# Single replacements in a nanobody against an SprT-like protein

The target was an SprT-like domain-containing protein from Verrucomicrobiota.

Target sequence: MEEERDLFGEKIGPADTPSDPVVRTRSGKDDTLTLHAATLARQINLETLATAVTVSWNPRMRSAAGRAFLKDSRIELNPRLQDLPEEQRADELRRTLLHELAHLVAFERSGQRRIPPHGAEWRQACRDLGIPDEDRCHDLDFQSRRLARKYAYHCPHCRAVIQRVRRLKRRVACYPCCRAHAGGRFDARFQLVERRLG

Starting nanobody, numbered sequentially: EVQLVESGGGLVQAGGSLRLFCAASGFPLLFYDVAWLRQAPGKRREWVALIEFMGGTYYADSVKDRFTISRDNAKNTVSLQMNSLKPEDTAIYFCARISKGRYDLWGQGTQVTVSS

Here is the predicted structure of the unmutated complex.
């Protein structure tokens, strides 16, 4: 019995489109992610860090996905993480948050002394936070490869973004939205809007 | 040893309420988008509600304003408060973890039966 599932799971419905869109913070403290970081620190018995840690969005961050400020127990995240495709966004946010939190954990455990940033203490923090080994060395670089992509196209309905090297020469609509709301046919409500990338 | 376990199902009269719980073991649930889905007899499994890693909540039109999904990070659980229940809400309810754009971990389900 074949169904609309991938090899390891089930997709149900044509889209997980929200009923009421949530407006996300792109600058300043993020109370939800701060609570997540605090909860994680508490779960590994670092109460001092748990009460001190903050997570914020920094819209002026250019190349890095995130940064840890050890003395302040502070994590800053690049709001462009929120612009990633939906299927990657949560995973990349999680990876970035945990990577930076591991720095704060290692710093706290070492008595707030200088340690190698990705040395044994950081690696142990990653293990305790549940980060897979292959994720420990990855940082997103939002500056790289933009020279190959000159155009962004976004859906005004679902806000998905597609980046292209060349301009689209004809009107193109967001296929997932057209599939979900227009029987798979072109519908101008979902026509992609072009933005030139610098 | 990673798993999701649903609980809180049962028999309730129309107009009543139930609260379902999805408990995770072996991993921190707060890192994941989590969905509730349901499957009525003879029907395909359908999406009901979603709570994002970042805290946003979303609902299928058929349950909007009656159901509330929430997260308790300290208990490592996600719950579904179901109010104003109707017979058409009768189904097995599943929670599922979302990773890489798909459901990659499922609970075994909990039966909800709404009598008229």

All structures and binding effects described here were computed predictions, not experimental measurements.

## K100S

K100, in the binder's CDR3, lightly contacted target E87 and D91. The predicted consequence of K100S was a loss of binding, so the starting design remained the current lead. The variant could not be placed reliably, and such light contacts did not explain the loss.

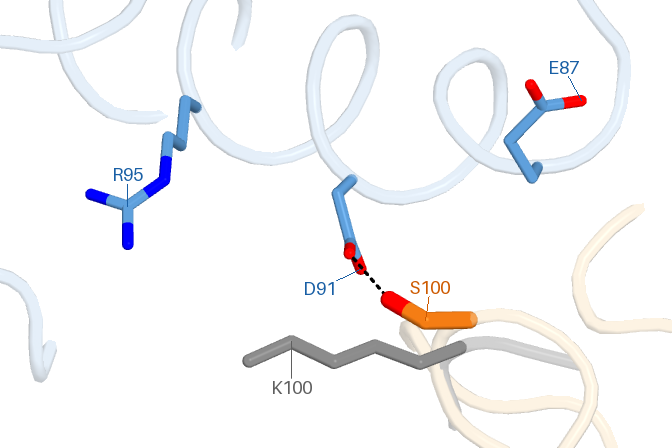
K100S beside target E87, D91 and R95, with the old side chain gray, the new one orange and target residues blue. Throughout, dashed lines are the polar contacts of just the one model drawn; only those that persist from model to model count as bonds in the text.

## G56E

G56 in CDR2 grazed target V22. The G56E variant was modelled to bind worse and was dropped. Its position was uncertain, but glutamate may have crowded the neighboring target loop or been repelled by target D20.

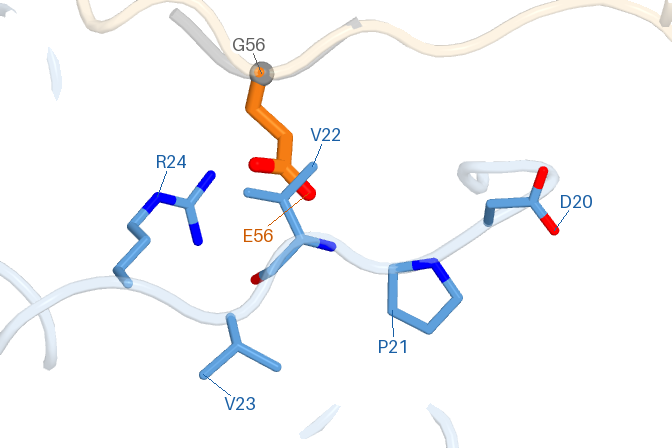
G56E overlaid on the earlier pose, near target D20, V22 and R24.

## R102H

R102 in CDR3 rested against target F8. R102H was expected to leave binding about as it was and was not retained. The binder shifted and histidine only brushed target E3, suggesting that the F8 contact was dispensable.

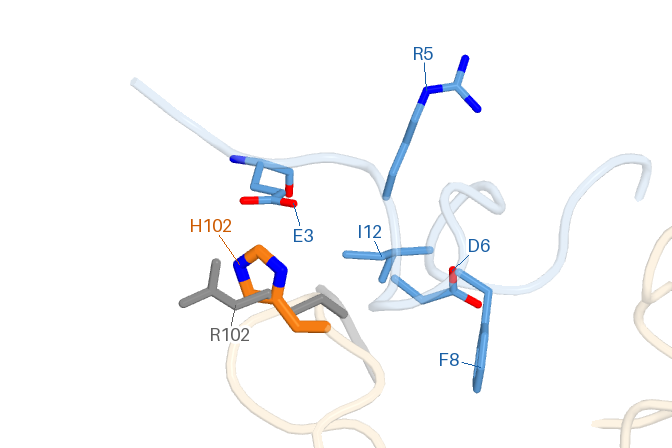
R102H with target E3, D6, F8 and I12.

## F53A

F53 in CDR2 lay against target L33, H36 and L93, with a backbone hydrogen bond to H36. In silico, F53A lowered affinity and was discarded. No dependable pose emerged; alanine probably left this largely hydrophobic site underfilled.

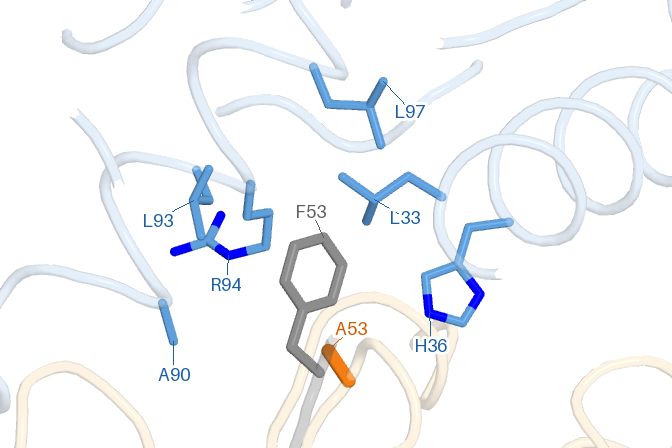
F53A overlaid on the earlier pose, among target L33, H36 and L93.

## F31I

F31 in CDR1 contacted target L40, R94 and L98. For F31I, the computed effect on complex formation was a gain, and this design became the current lead. Isoleucine kept the L40 and R94 contacts, while a shift brought binder W47 against target T17. The smaller hydrophobic side chain may have let the binder settle more favorably.

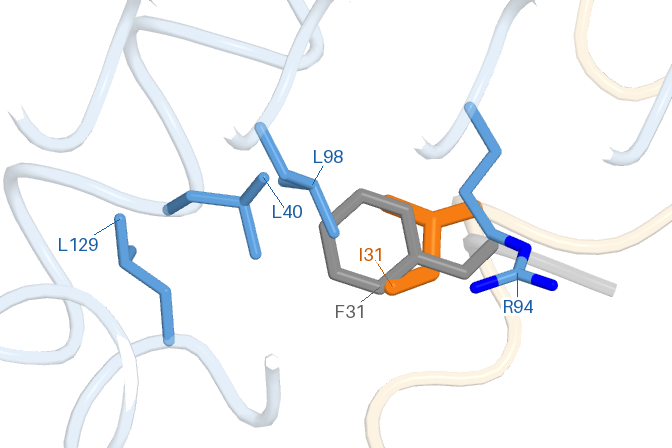
F31I with target L40, R94 and L98.

## K100N

In the current lead, binder K100 made a backbone hydrogen bond to target D91. The K100N variant showed no clear predicted gain or loss and was set aside. Asparagine kept that bond and added one to target R95. As the pose moved, binder L50 and Y103 met target P14 and I12, respectively, while binder Y58 left target V22. These changes may have offset one another.

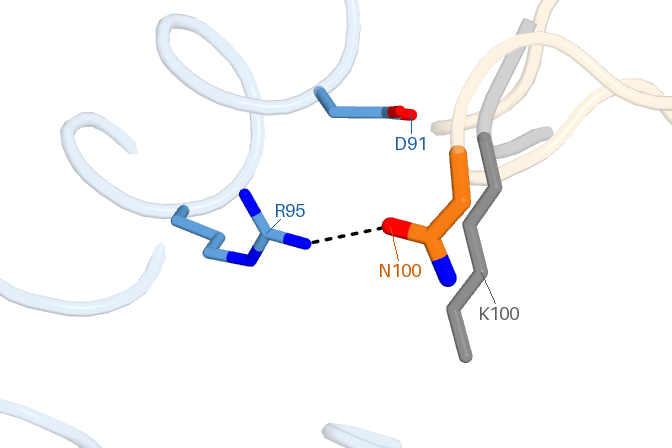
K100N with target D91 and R95.

## L30A

L30 in CDR1 sat against target H36, T39 and L40, with a backbone hydrogen bond to H36. L30A was expected to weaken binding greatly and was rejected. The complex could not be modelled with confidence, but alanine was probably too short to cover this face of the target helix.

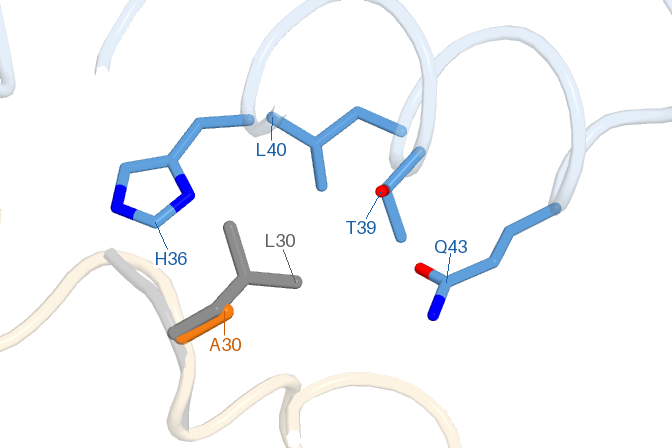
L30A overlaid on the earlier pose, beside target H36, T39 and L40.

## D33Y

D33 in CDR1 made marginal contact with target A90. In silico, D33Y lowered affinity sharply, and the current lead stood. The variant had no well-defined placement, possibly because the aromatic ring needed more room than the site offered.

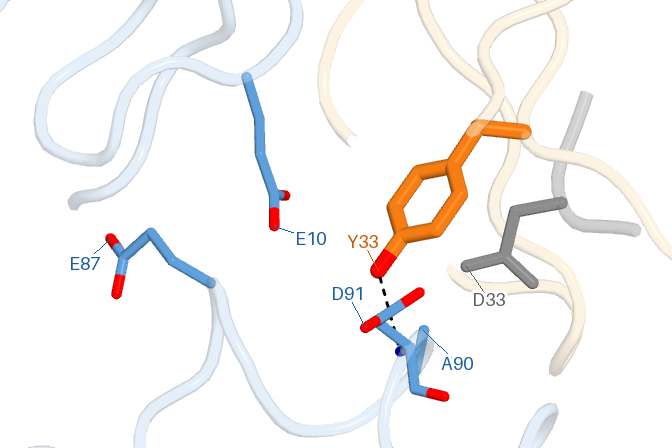
D33Y with target E87, A90 and D91.

## D33N

Binder D33, just within reach of target A90, was next replaced with asparagine. The predicted consequence was little difference in binding, and aspartate stayed. Asparagine still grazed A90, although a shift separated binder W47 from target T17 and binder M54 from target W57. The negative charge appeared unnecessary when size and polarity were preserved.

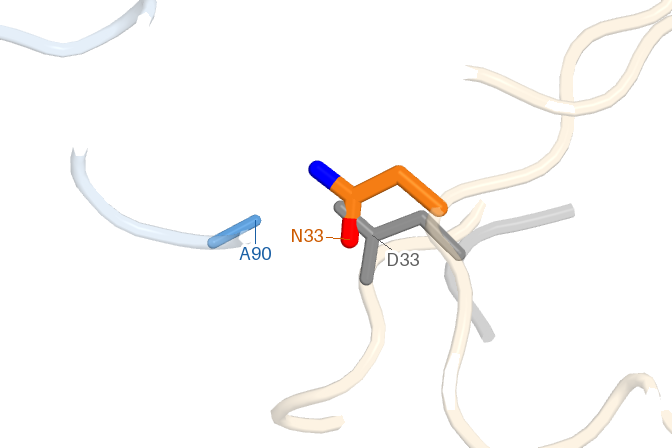
D33N beside target A90.

## I31Q

Binder I31 leaned on target L40 and R94. The I31Q variant was predicted to bind far worse and was dropped. No reliable arrangement was found. A polar amide was probably a poor partner for leucine and the aliphatic stem of arginine, which both isoleucine and phenylalanine had contacted.

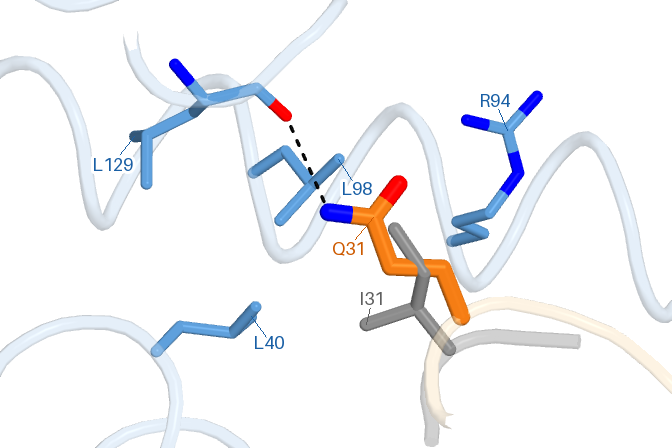
I31Q with target L40, R94 and L98.

## G101M

G101 in CDR3 shared a backbone-to-backbone hydrogen bond with target E87. G101M was expected to weaken binding and was not kept. In an altered pose, methionine contacted target E87, Y175, C178 and F186 without that bond. Binder Y58 moved from target V22 to R179, and binder W47 left target T17. The added packing apparently did not compensate for disturbing the arrangement that glycine allowed.

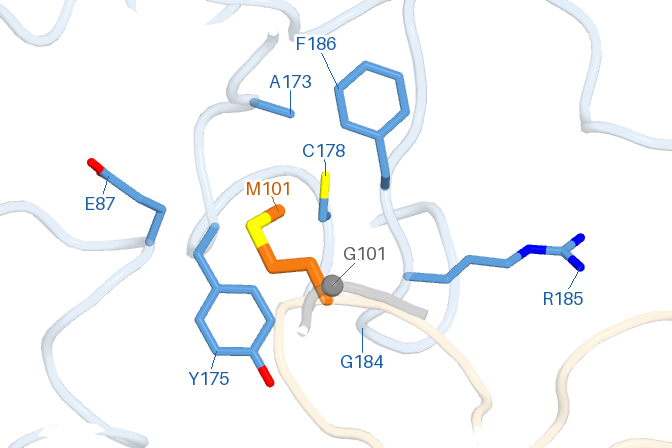
G101M with the earlier binder overlaid on the new pose, near target E87, Y175, C178 and F186.

## D33L

Leucine replaced binder D33, which skimmed target A90. In silico, D33L lowered affinity substantially and was discarded. Its binding mode was unresolved. Together with the tyrosine and asparagine designs, this suggested that position 33 needed a small polar side chain.

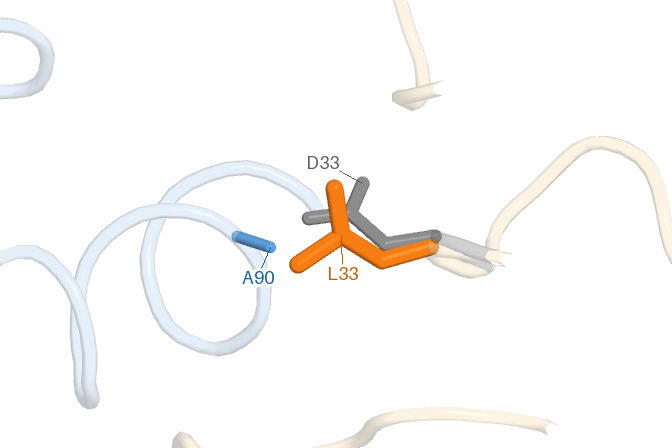
D33L overlaid on the earlier pose, beside target A90.

## S99Q

S99 in CDR3 had faint contacts with target D91 and R94. The computed effect of S99Q on complex formation was negligible, so serine stayed. The pose shifted and glutamine hydrogen-bonded to R94, a gain perhaps cancelled by the cost of ordering and desolvating a longer side chain.

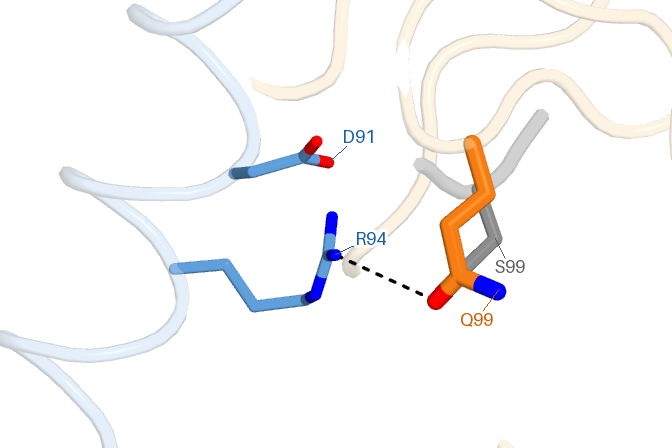
S99Q with target D91 and R94.

## L30F

Phenylalanine replaced binder L30, which covered target H36, T39 and L40 and made a backbone hydrogen bond to H36. The L30F variant was modelled to bind far better and became the current lead, carrying F31I with it. Phenylalanine preserved all of those interactions. In the adjusted pose, binder I31 gained a backbone hydrogen bond to target R94 but left target L40. Binder N73 reached target L35, and binder M54 lost target W57. The ring probably covered the helix more fully, although the rearrangement may also have contributed.

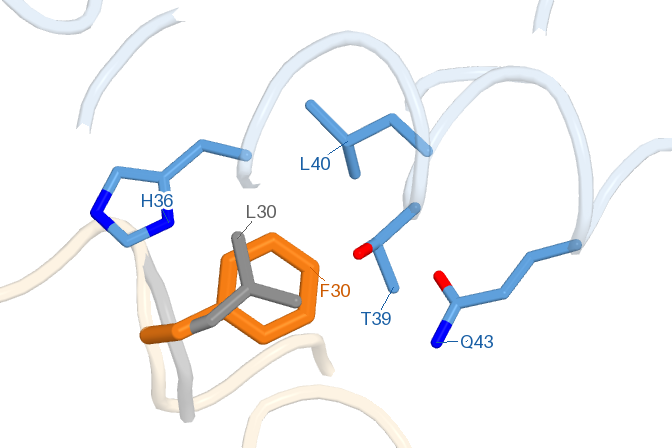
L30F with target H36, T39, L40 and Q43.

## R102K

Binder R102 had no persistent target contact in the current lead. R102K was expected to leave binding essentially unchanged and was not adopted. After a shift, lysine only brushed target M1 and P14. As with histidine, the result suggested a peripheral position.

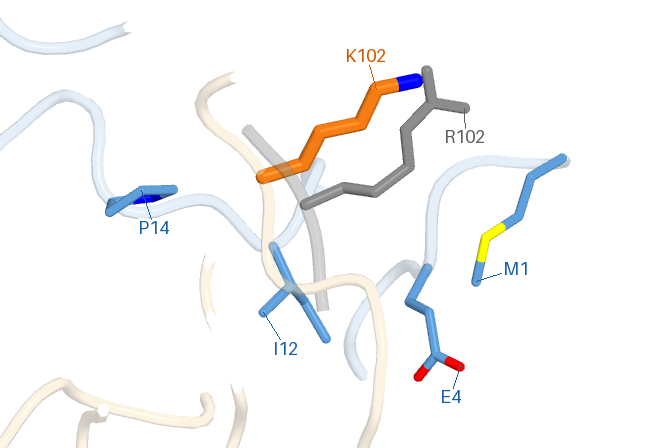
R102K with target M1, E4, I12 and P14.

## F53I

Binder F53 now contacted target L33, H36, L93, R94 and L97 and retained its backbone hydrogen bond to H36. In silico, F53I raised affinity, and it joined L30F and F31I in the current lead. Isoleucine kept the bond and nestled against target A90, L93 and R94. The accompanying shift brought binder I31 onto target L98 and returned binder M54 to target W57. Isoleucine may have supplied the hydrophobic bulk that alanine lacked while letting its neighbors fit better than phenylalanine did.

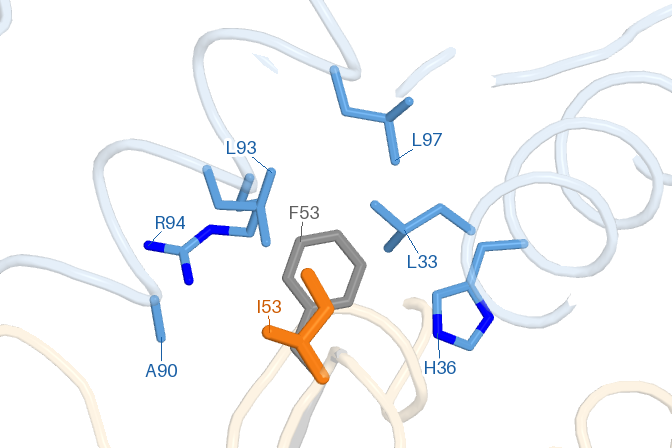
F53I with target H36, A90, L93 and R94.

## F30G

Binder F30 lay across target H36, T39 and L40, with a backbone hydrogen bond to H36. The predicted consequence of F30G was a large loss of binding, and phenylalanine was retained. Glycine kept only the hydrogen bond. The binder shifted, bringing its I31 against target H36 and L40 and its W47 against target G13, while its N73 left target L35. As with alanine, the likely cause was the missing side-chain packing on the helix.

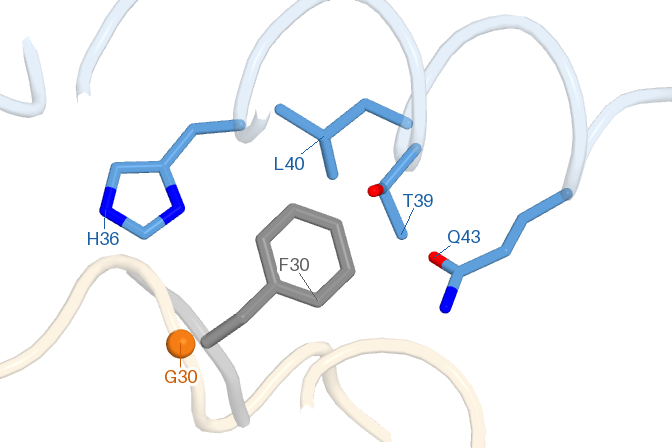
F30G with target H36, T39, L40 and Q43.

## Final design

The best design combined L30F, F31I and F53I. It was predicted to bind far better than the starting nanobody, and its interface was modelled with confidence.

Final sequence: EVQLVESGGGLVQAGGSLRLFCAASGFPLFIYDVAWLRQAPGKRREWVALIEIMGGTYYADSVKDRFTISRDNAKNTVSLQMNSLKPEDTAIYFCARISKGRYDLWGQGTQVTVSS

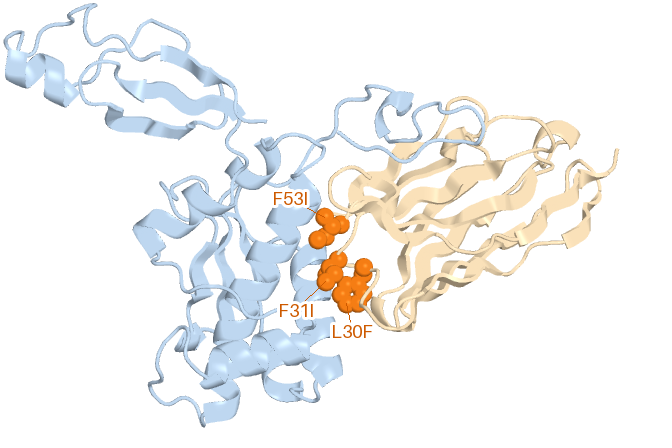
The final complex, with the target pale blue, the binder pale orange and the side chains changed by L30F, F31I and F53I as orange spheres.

## What the predictions favored

The predictions favored well-fitted hydrophobic side chains at binder positions 30, 31 and 53, facing the target helices that carried H36 to L40 and A90 to L98. Position 30 did best with a large aromatic ring. Positions 31 and 53 did better with branched isoleucine than with phenylalanine, so the preferred size depended on the site.

Around this core, binder M54 contacted target R24, W57, Q82 and L93. Salt bridges joined binder E52 to target R24 and R89, and binder K64 to target D20. These binder residues were never replaced, so their importance was untested.

The models also favored keeping glycine at binder positions 56 and 101, aspartate or asparagine at 33, and lysine or asparagine at 100. Extra side-chain hydrogen bonds from 99 or 100 brought no clear benefit, and 102 tolerated both histidine and lysine. The changes to avoid, by these predictions, were truncating 30 or 53, making 31 polar, introducing serine at 100, placing long side chains at 56 or 101, and putting a bulky or hydrophobic residue at 33.